Engineer: The target is the Activator of Hsp90 ATPase homologue 1/2-like C-terminal domain-containing protein from Pseudomonadota.

Target sequence: MKIITETKIPAPLDVVWHAFNDPNDILQWDSCGEWHTITASNDLKVGGLLELRIESKVGKSGFDFAAIYTQVETNRLIEWRQMDDDRLIRVDFSENGTGTIVRQTFNADPTIPSNEERADWQGVLDNFGRYVTAKHNI

Starting nanobody, numbered sequentially along the chain: EVQLVESGGGLVQPGRSLTLSCAASGFEVSMMAMGWYRQAPGKQRELVAAIYKESINYADSVKGRFTISRDNAKNSIYLQMNSLRPEDTALYYCAASVAGFPVRYWGQGTQVTVSS

This is the structural model for those sequences.
Amino acid sequence: MKIITETKIPAPLDVVWHAFNDPNDILQWDSCGEWHTITASNDLKVGGLLELRIESKVGKSGFDFAAIYTQVETNRLIEWRQMDDDRLIRVDFSENGTGTIVRQTFNADPTIPSNEERADWQGVLDNFGRYVTAKHNI
Amino acid sequence: EVQLVESGGGLVQPGRSLTLSCAASGFEVSMMAMGWYRQAPGKQRELVAAIYKESINYADSVKGRFTISRDNAKNSIYLQMNSLRPEDTALYYCAASVAGFPVRYWGQGTQVTVSS
Repeated sequence: MKIITETKIPAPLDVVWHAFNDPNDILQWDSCGEWHTITASNDLKVGGLLELRIESKVGKSGFDFAAIYTQVETNRLIEWRQMDDDRLIRVDFSENGTGTIVRQTFNADPTIPSNEERADWQGVLDNFGRYVTAKHNI
Repeated sequence: EVQLVESGGGLVQPGRSLTLSCAASGFEVSMMAMGWYRQAPGKQRELVAAIYKESINYADSVKGRFTISRDNAKNSIYLQMNSLRPEDTALYYCAASVAGFPVRYWGQGTQVTVSS
């Protein structure tokens, strides 16, 4: 079963692309519920590594994330394979006449009810959209 | 550091019961999607039961026989397995998935063998 999340951001595609992929920006928007990313390293090329340290906001627990990029097409597409479970995550960037659409596509995790997983991923993407919108309009 | 440690496996006769335990450390079980998977020899690993927030899900083959539960105070999940059958024989794994991130952790597994 595939999950698709999407947001439209009132900002230029290159601004949205940079904010999604730059480690300093990632630290600002990459959070979900009780979790947030506290360090990021991103070698944005095919075969490059995306590495994050994610911790609870109260500091009691955390985990490492690592993925390898399988596709990188600047301002259009990234795809990575997660090293822990081999899941492929695809992110498409496209222009709409009034902004940029970001769409994430991946296979559902059977451990999580699919509606809950979609909602959680959509929440992170919405947080990203709010971050870019605020940063771009200042 | 995330760790998941299963216990409670063993050899039992058909029709009997077992309780599996999974103790978690490095995170709070209430913060993740938690589940039990099993893998029989030569088979793919399959979901048995999962719990996330207030949602619980079971594989069709175990509905009505198995019960997953979560104890936040002990930072653990459990699998109560009733009316065990020979086809329930497998290595049982505890799993934790991080909601909103594509991350999953596995325990080492505990063997359940159901035979006469």

Analyst: All structures and outcomes here are computed predictions, plausible but not verified by measurement.

Engineer: Would you expect F101I, in the binder's CDR3, to destabilise the complex?

Analyst: No, its stability likely stays about the same. Phe101 rests against the target's Asp30 and Ile54. Isoleucine keeps Ile54 and exchanges Asp30 for Trp35 and Phe63, while the binder's Val103 and Tyr105 each lose a hydrogen bond. The gains may offset the losses. The starting design remains the current lead.

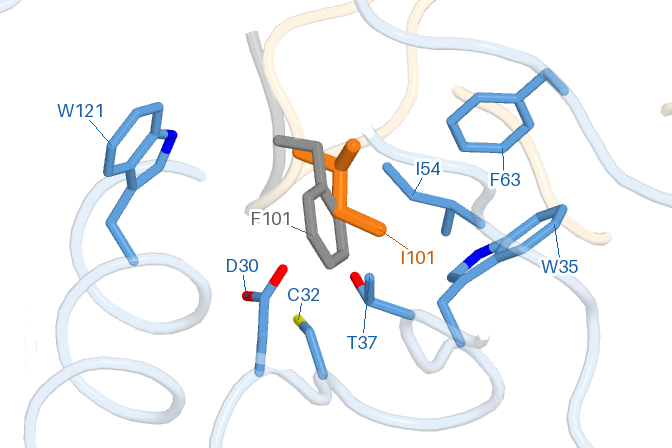
F101I, with the old side chain gray, the new one orange and target residues blue, including Asp30, Trp35, Ile54 and Phe63. Here and below, any dashes link polar atoms that lie close in one sampled model; the discussion ignores those that don't recur across predictions.

Engineer: Does R104Y, also in CDR3, weaken or strengthen the binder's grip?

Analyst: It is predicted to weaken it. Arg104 forms a salt bridge with the target's Asp109. Tyrosine hydrogen-bonds to that residue and touches Asp85, but is uncharged, and CDR3 loses two backbone hydrogen bonds to the target's Gln82. This acidic patch probably prefers a positive partner.

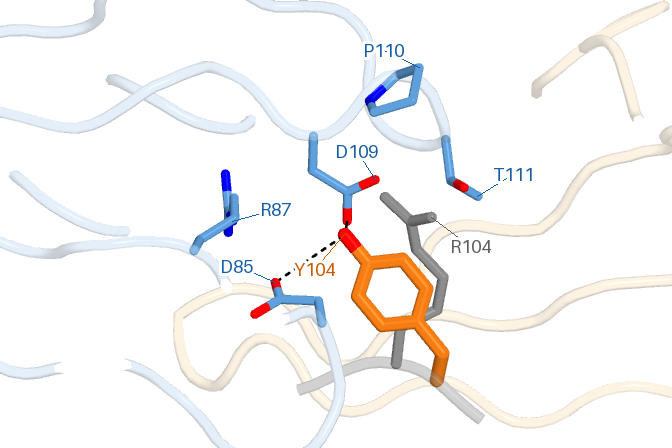
R104Y beside target residues Asp85, Arg87 and Asp109.

Engineer: Relative to the current lead, is the neighbouring V103L variant a tighter or a looser binder?

Analyst: Neither, as predicted affinity is similar. Both side chains lie against the target's Phe63 and Phe65, which seem to accept either aliphatic shape. A backbone hydrogen bond to the target's Gln82 goes, while a little packing appears elsewhere.

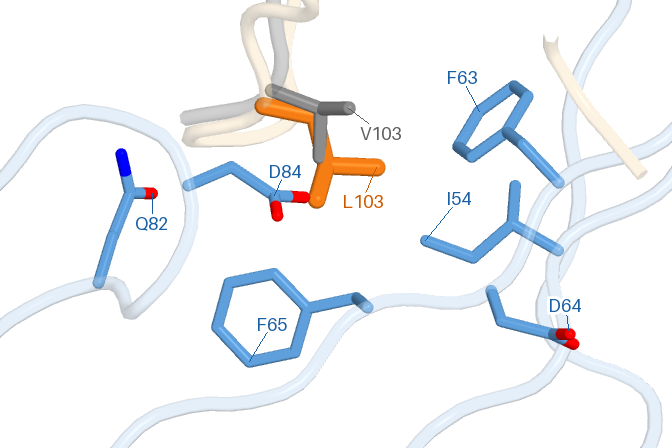
V103L with target residues Phe63, Phe65 and Gln82.

Engineer: Would A50L, in CDR2, destabilise the complex?

Analyst: No, stability is likely unchanged. Ala50 touches the target's Thr111, and leucine reaches Ile112 and Pro113 as well. However, the binder's Ala33 loses contact with Thr111, and its Tyr37 loses a hydrogen bond to that residue's backbone. The extra bulk appears simply to trade contacts.

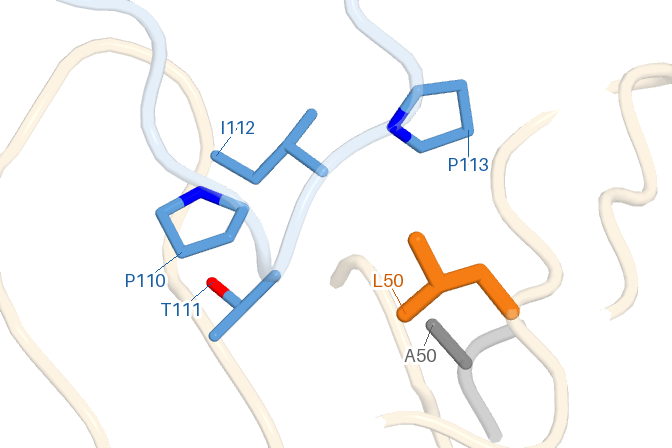
A50L alongside the target stretch from Pro110 to Pro113.

Engineer: Back in CDR3, does R104L strengthen or weaken the grip?

Analyst: It weakens the modelled grip. The salt bridge to the target's Asp109 disappears, leucine finds no lasting partner, and the binder shifts on the target. As with tyrosine, the missing charge is a plausible cause.

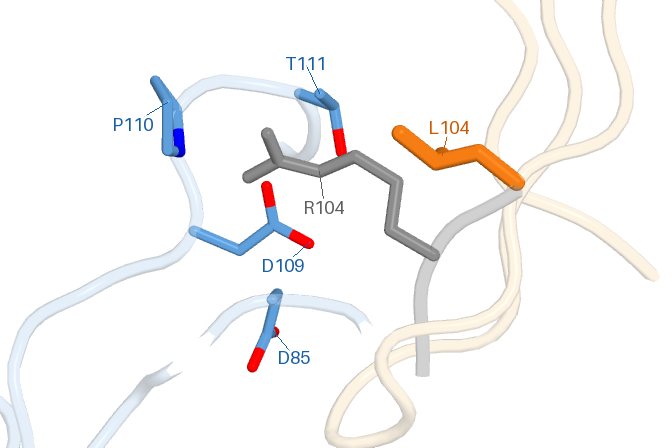
R104L near target residues Asp85, Asp109 and Thr111.

Engineer: Is G35H, in CDR1, tighter or looser than the current lead?

Analyst: Looser, by prediction. Gly35 only grazes the target's Thr111, whereas histidine presses against it and hydrogen-bonds to its backbone. Yet the binder moves, losing the Ala33 contact and the Tyr37 bond to that same backbone. There may be too little room for a ring here, so a new bond comes at the expense of existing ones.

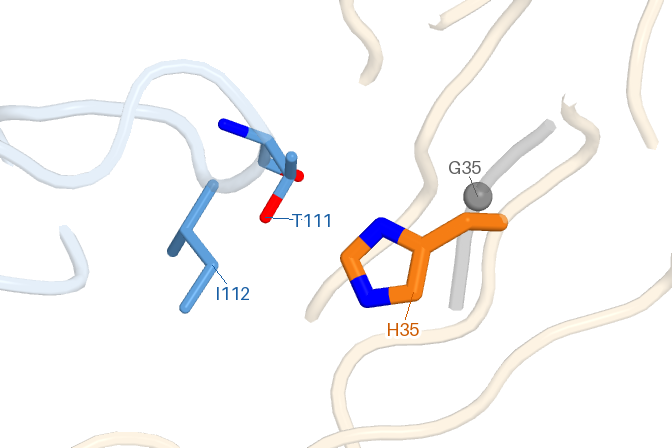
G35H next to target residues Thr111 and Ile112.

Engineer: Would you expect Y52Q, in CDR2, to destabilise the complex?

Analyst: Yes, likely by a large margin. Tyr52 lies across the target's Ile112, Pro113 and Glu116 and hydrogen-bonds to Asp120. With glutamine, no reliable bound arrangement emerges, so its contacts cannot be described. A flexible amide presumably cannot replace the ring's broad packing surface.

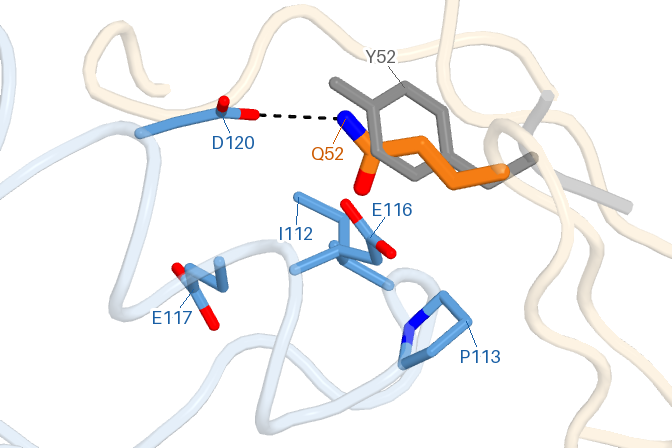
Y52Q with target residues Ile112, Pro113, Glu116 and Asp120.

Engineer: What does M31D, in CDR1, do to the grip?

Analyst: It is predicted to strengthen it, and this variant becomes the current lead. Met31 leans on the target's Glu34 and Trp35. Aspartate gives up that packing and puts a negative charge near Glu34, so the local contacts don't explain the gain. It may be indirect, since the binder's Phe101 now also meets the target's Ser31 and Cys32, and its Val2 reaches the target's Phe63.

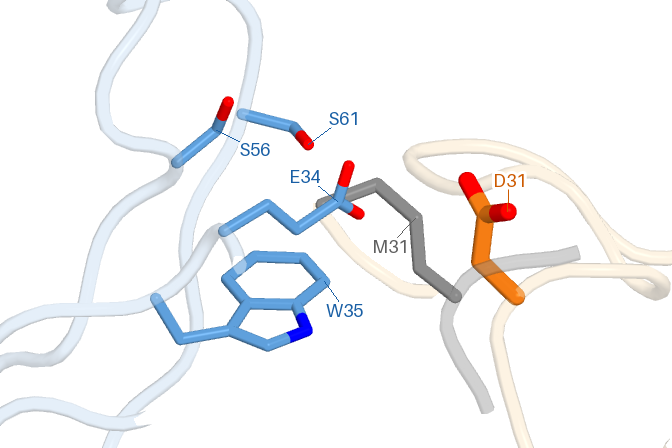
M31D among target residues Glu34, Trp35, Ser56 and Ser61.

Engineer: With M31D carried forward, does R104Q make a tighter or a looser binder?

Analyst: A looser one is expected. In the current lead, Arg104 forms salt bridges with the target's Asp85 and Asp109, despite the target's Arg87 nearby. Glutamine only brushes Asp109 and Thr111, and the binder repositions. Aromatic, aliphatic and polar replacements all fall short, which points to the charge.

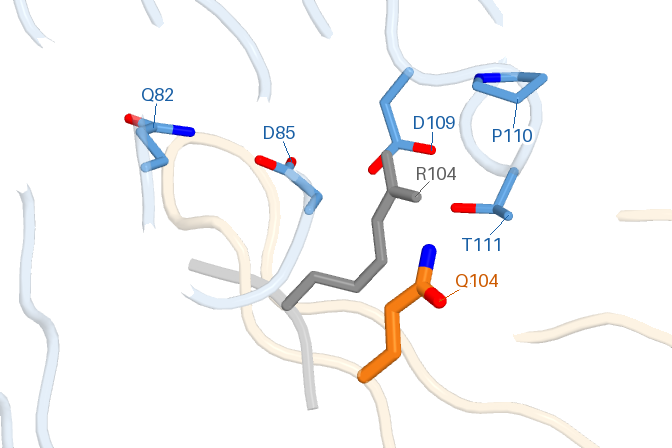
R104Q with target residues Asp85, Asp109 and Thr111.

Engineer: Is V98I, in CDR3, likely to destabilise the complex?

Analyst: Yes, the complex is likely destabilised. Valine and isoleucine both sit against the target's Trp35 and Phe63, so the contacts offer no explanation. The added carbon might crowd an already snug fit.

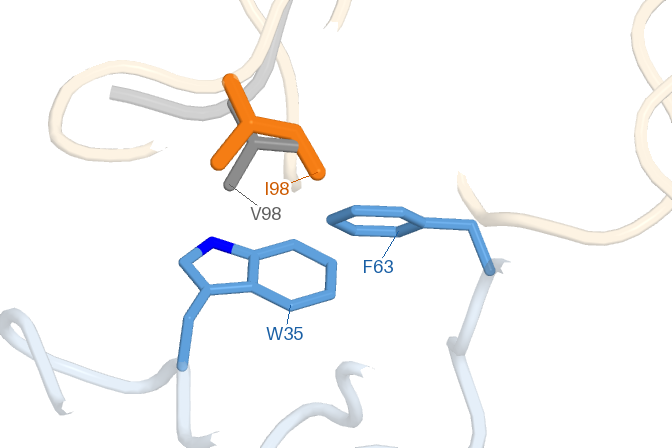
V98I beside target residues Trp35 and Phe63.

Engineer: Does A33S, in CDR1, weaken or strengthen the binder's hold?

Analyst: It greatly weakens the predicted hold. Ala33 tucks its methyl group against the target's Thr111 and Ile112, and the serine variant cannot be placed on the target with confidence. One possible reason is that a hydroxyl in this close-packed spot would shed water without finding a hydrogen-bond partner.

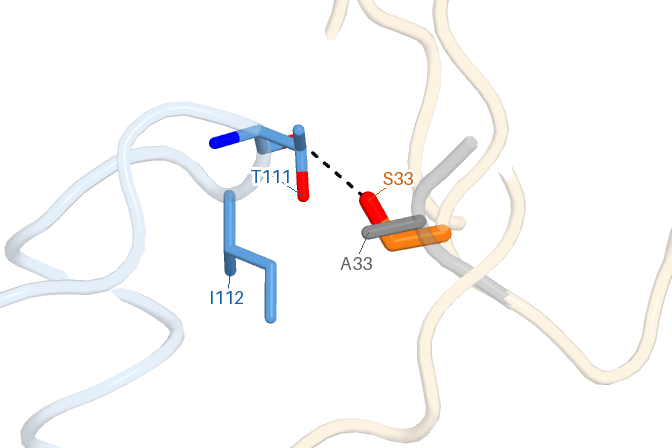
A33S with target residues Thr111 and Ile112.

Engineer: Compared with the current lead, is F101Y tighter or looser?

Analyst: Neither, with computed affinity about level. Phe101 now contacts the target's Asp30, Ser31, Cys32, Trp35 and Ile54. Tyrosine keeps all but Ser31 and adds a hydrogen bond to the Asp30 backbone. That bond may only repay the cost of taking the hydroxyl out of water. Phenylalanine stays.

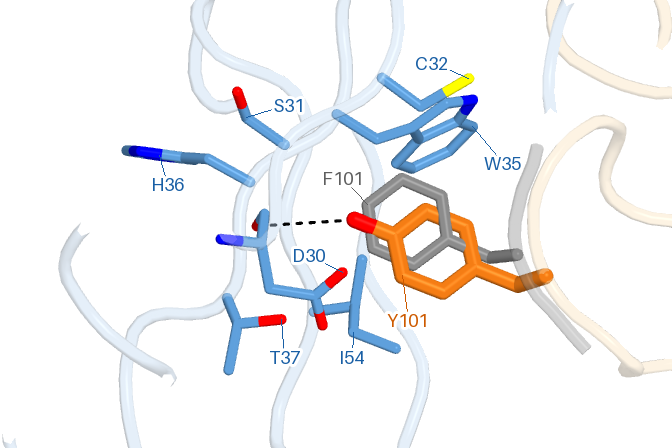
F101Y among target residues Asp30, Ser31, Cys32, Trp35 and Ile54.

Engineer: Would you expect F101L to destabilise the complex?

Analyst: Yes, it likely does. Leucine retains the target's Trp35 and Ile54 but loses Asp30, Ser31 and Cys32, and the binder's Arg104 loses its bridge to the target's Asp85. Isoleucine is tolerated in the starting design, where it picks up the target's Phe63, so coverage of this patch may matter more than aromaticity itself.

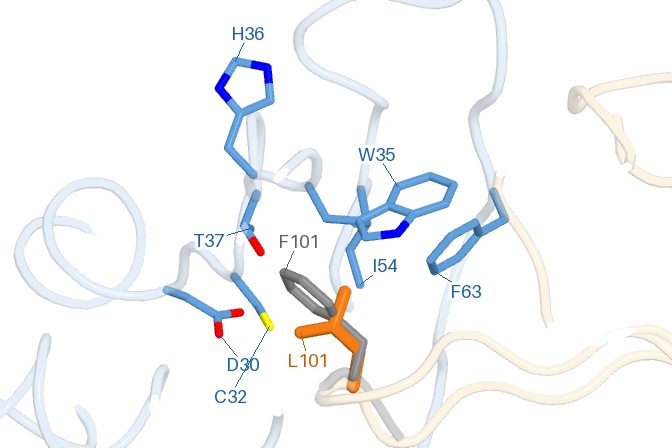
F101L near target residues Asp30, Cys32, Trp35 and Ile54.

Engineer: One residue along CDR3, does P102A weaken or strengthen the grip?

Analyst: It strengthens the modelled grip, and joins M31D in the current lead. Pro102 contacts the target's Phe65, Ile89 and Trp121, with a backbone hydrogen bond to Gln82. Alanine keeps only Ile89 and Trp121, while the binder's framework Trp106 gains a hydrogen bond to the target's Asp85. Removing proline's rigid ring may let the loop settle better, though the local contacts alone would not suggest a gain.

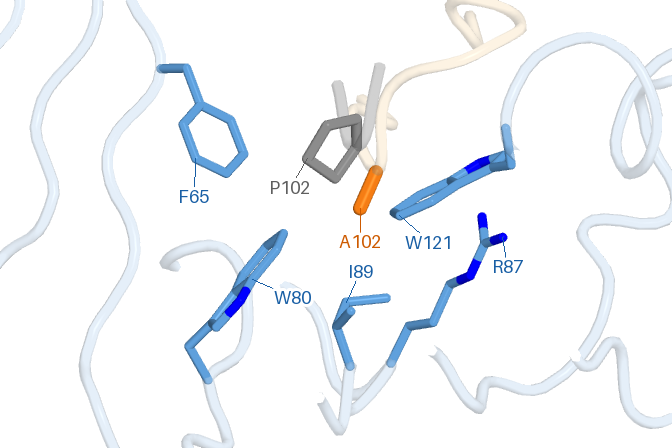
P102A with target residues Phe65, Ile89 and Trp121.

Engineer: Relative to that current lead, is A99S, also in CDR3, tighter or looser?

Analyst: Tighter, by prediction, so this mutation is kept too. Ala99 sits against the target's Ile112 and Asp120. Serine preserves both contacts and adds a hydrogen bond to Asp120. The benefit probably comes from giving a carboxylate a donor with very little added bulk.

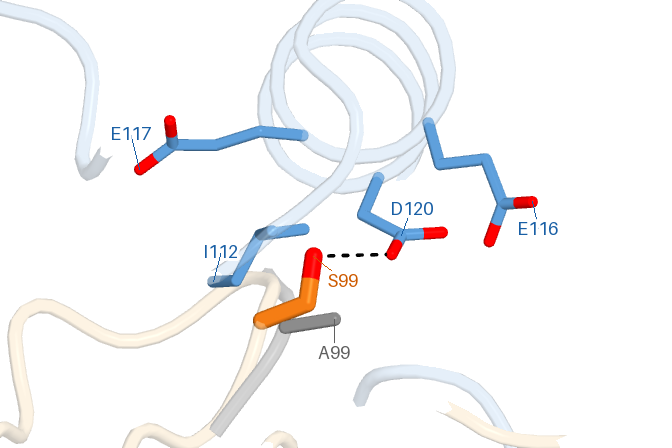
A99S beside target residues Ile112, Glu116 and Asp120.

Engineer: Would S97N, in the same loop, destabilise the complex?

Analyst: Yes, it is likely to be strongly destabilised. Ser97 hydrogen-bonds to the target's Asp109 and touches Ile112. Asparagine bonds to both Asp109 and Thr111 but loses Ile112. The binder's Ala33 also parts from Thr111, and its Tyr37 loses the bond to that residue's backbone. The larger amide seems to disturb the fit here, outweighing new contacts around CDR1.

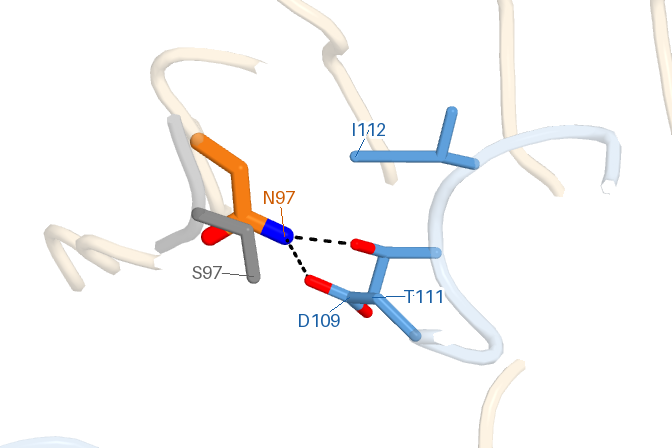
S97N with target residues Asp109, Thr111 and Ile112.

Engineer: Does M32F, in CDR1, strengthen or weaken the grip?

Analyst: Neither, the predicted grip is essentially unchanged. Met32 touches the target's Phe63, and phenylalanine adds Trp35 without evident benefit. Either hydrophobic side chain appears adequate, and methionine stays.

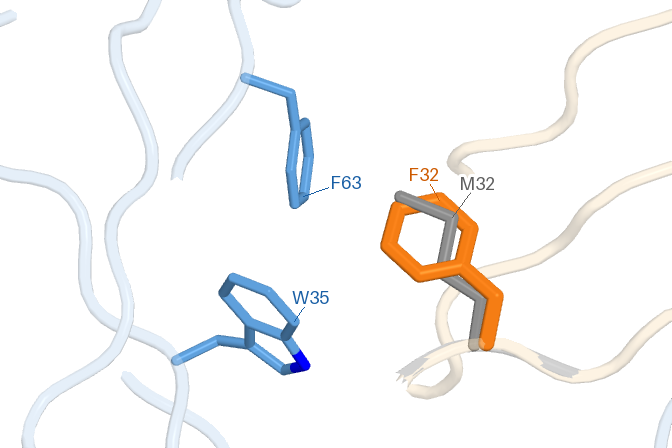
M32F next to target residues Trp35 and Phe63.

Engineer: Which design is best across the trials?

Analyst: M31D/A99S/P102A, which is predicted to bind far better than the starting design.

Its sequence is: EVQLVESGGGLVQPGRSLTLSCAASGFEVSDMAMGWYRQAPGKQRELVAAIYKESINYADSVKGRFTISRDNAKNSIYLQMNSLRPEDTALYYCAASVSGFAVRYWGQGTQVTVSS

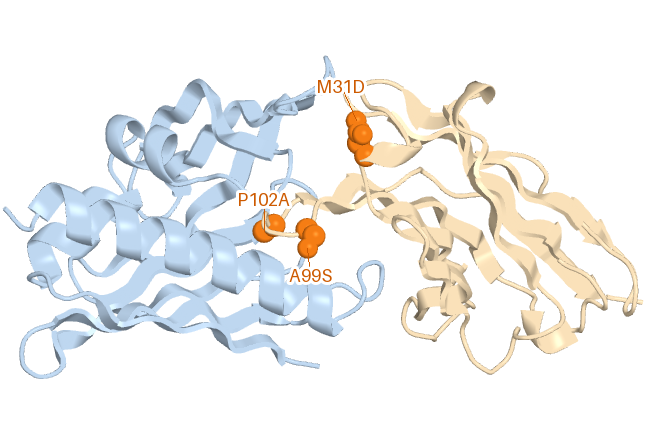
The whole final complex, with the target pale blue, the binder pale orange and the M31D/A99S/P102A side chains as orange spheres.

Engineer: What does this target want from a binder?

Analyst: The predictions favor a close fit around the target's loop from Asp109 to Pro113. On the binder, that means small residues at Ala33, Gly35 and Ser97, hydrogen bonds from Tyr37, and the broad ring of Tyr52. They also favor partners for the target's acidic groups, with binder Arg104 supplying a positive charge to Asp85 and Asp109, and binder Ser99 a small donor to Asp120.

The target's hydrophobic surface, including Trp35, Ile54, Phe63, Phe65, Ile89 and Trp121, is covered mainly by CDR3. There the predictions favor valine at binder position 98, phenylalanine or tyrosine at 101, alanine over proline at 102, and valine or leucine at 103. Aspartate is preferred to methionine at 31 for less clear reasons, although in the final design it touches the target's Trp35 and hydrogen-bonds to Ser61.

They argue most strongly against Y52Q, A33S and S97N, and also against neutral residues at 104, histidine at 35, isoleucine at 98 and leucine at 101. Extra bulk at 32 or 50 brings no predicted gain, and a new hydrogen bond appears worthwhile only where the surrounding fit survives.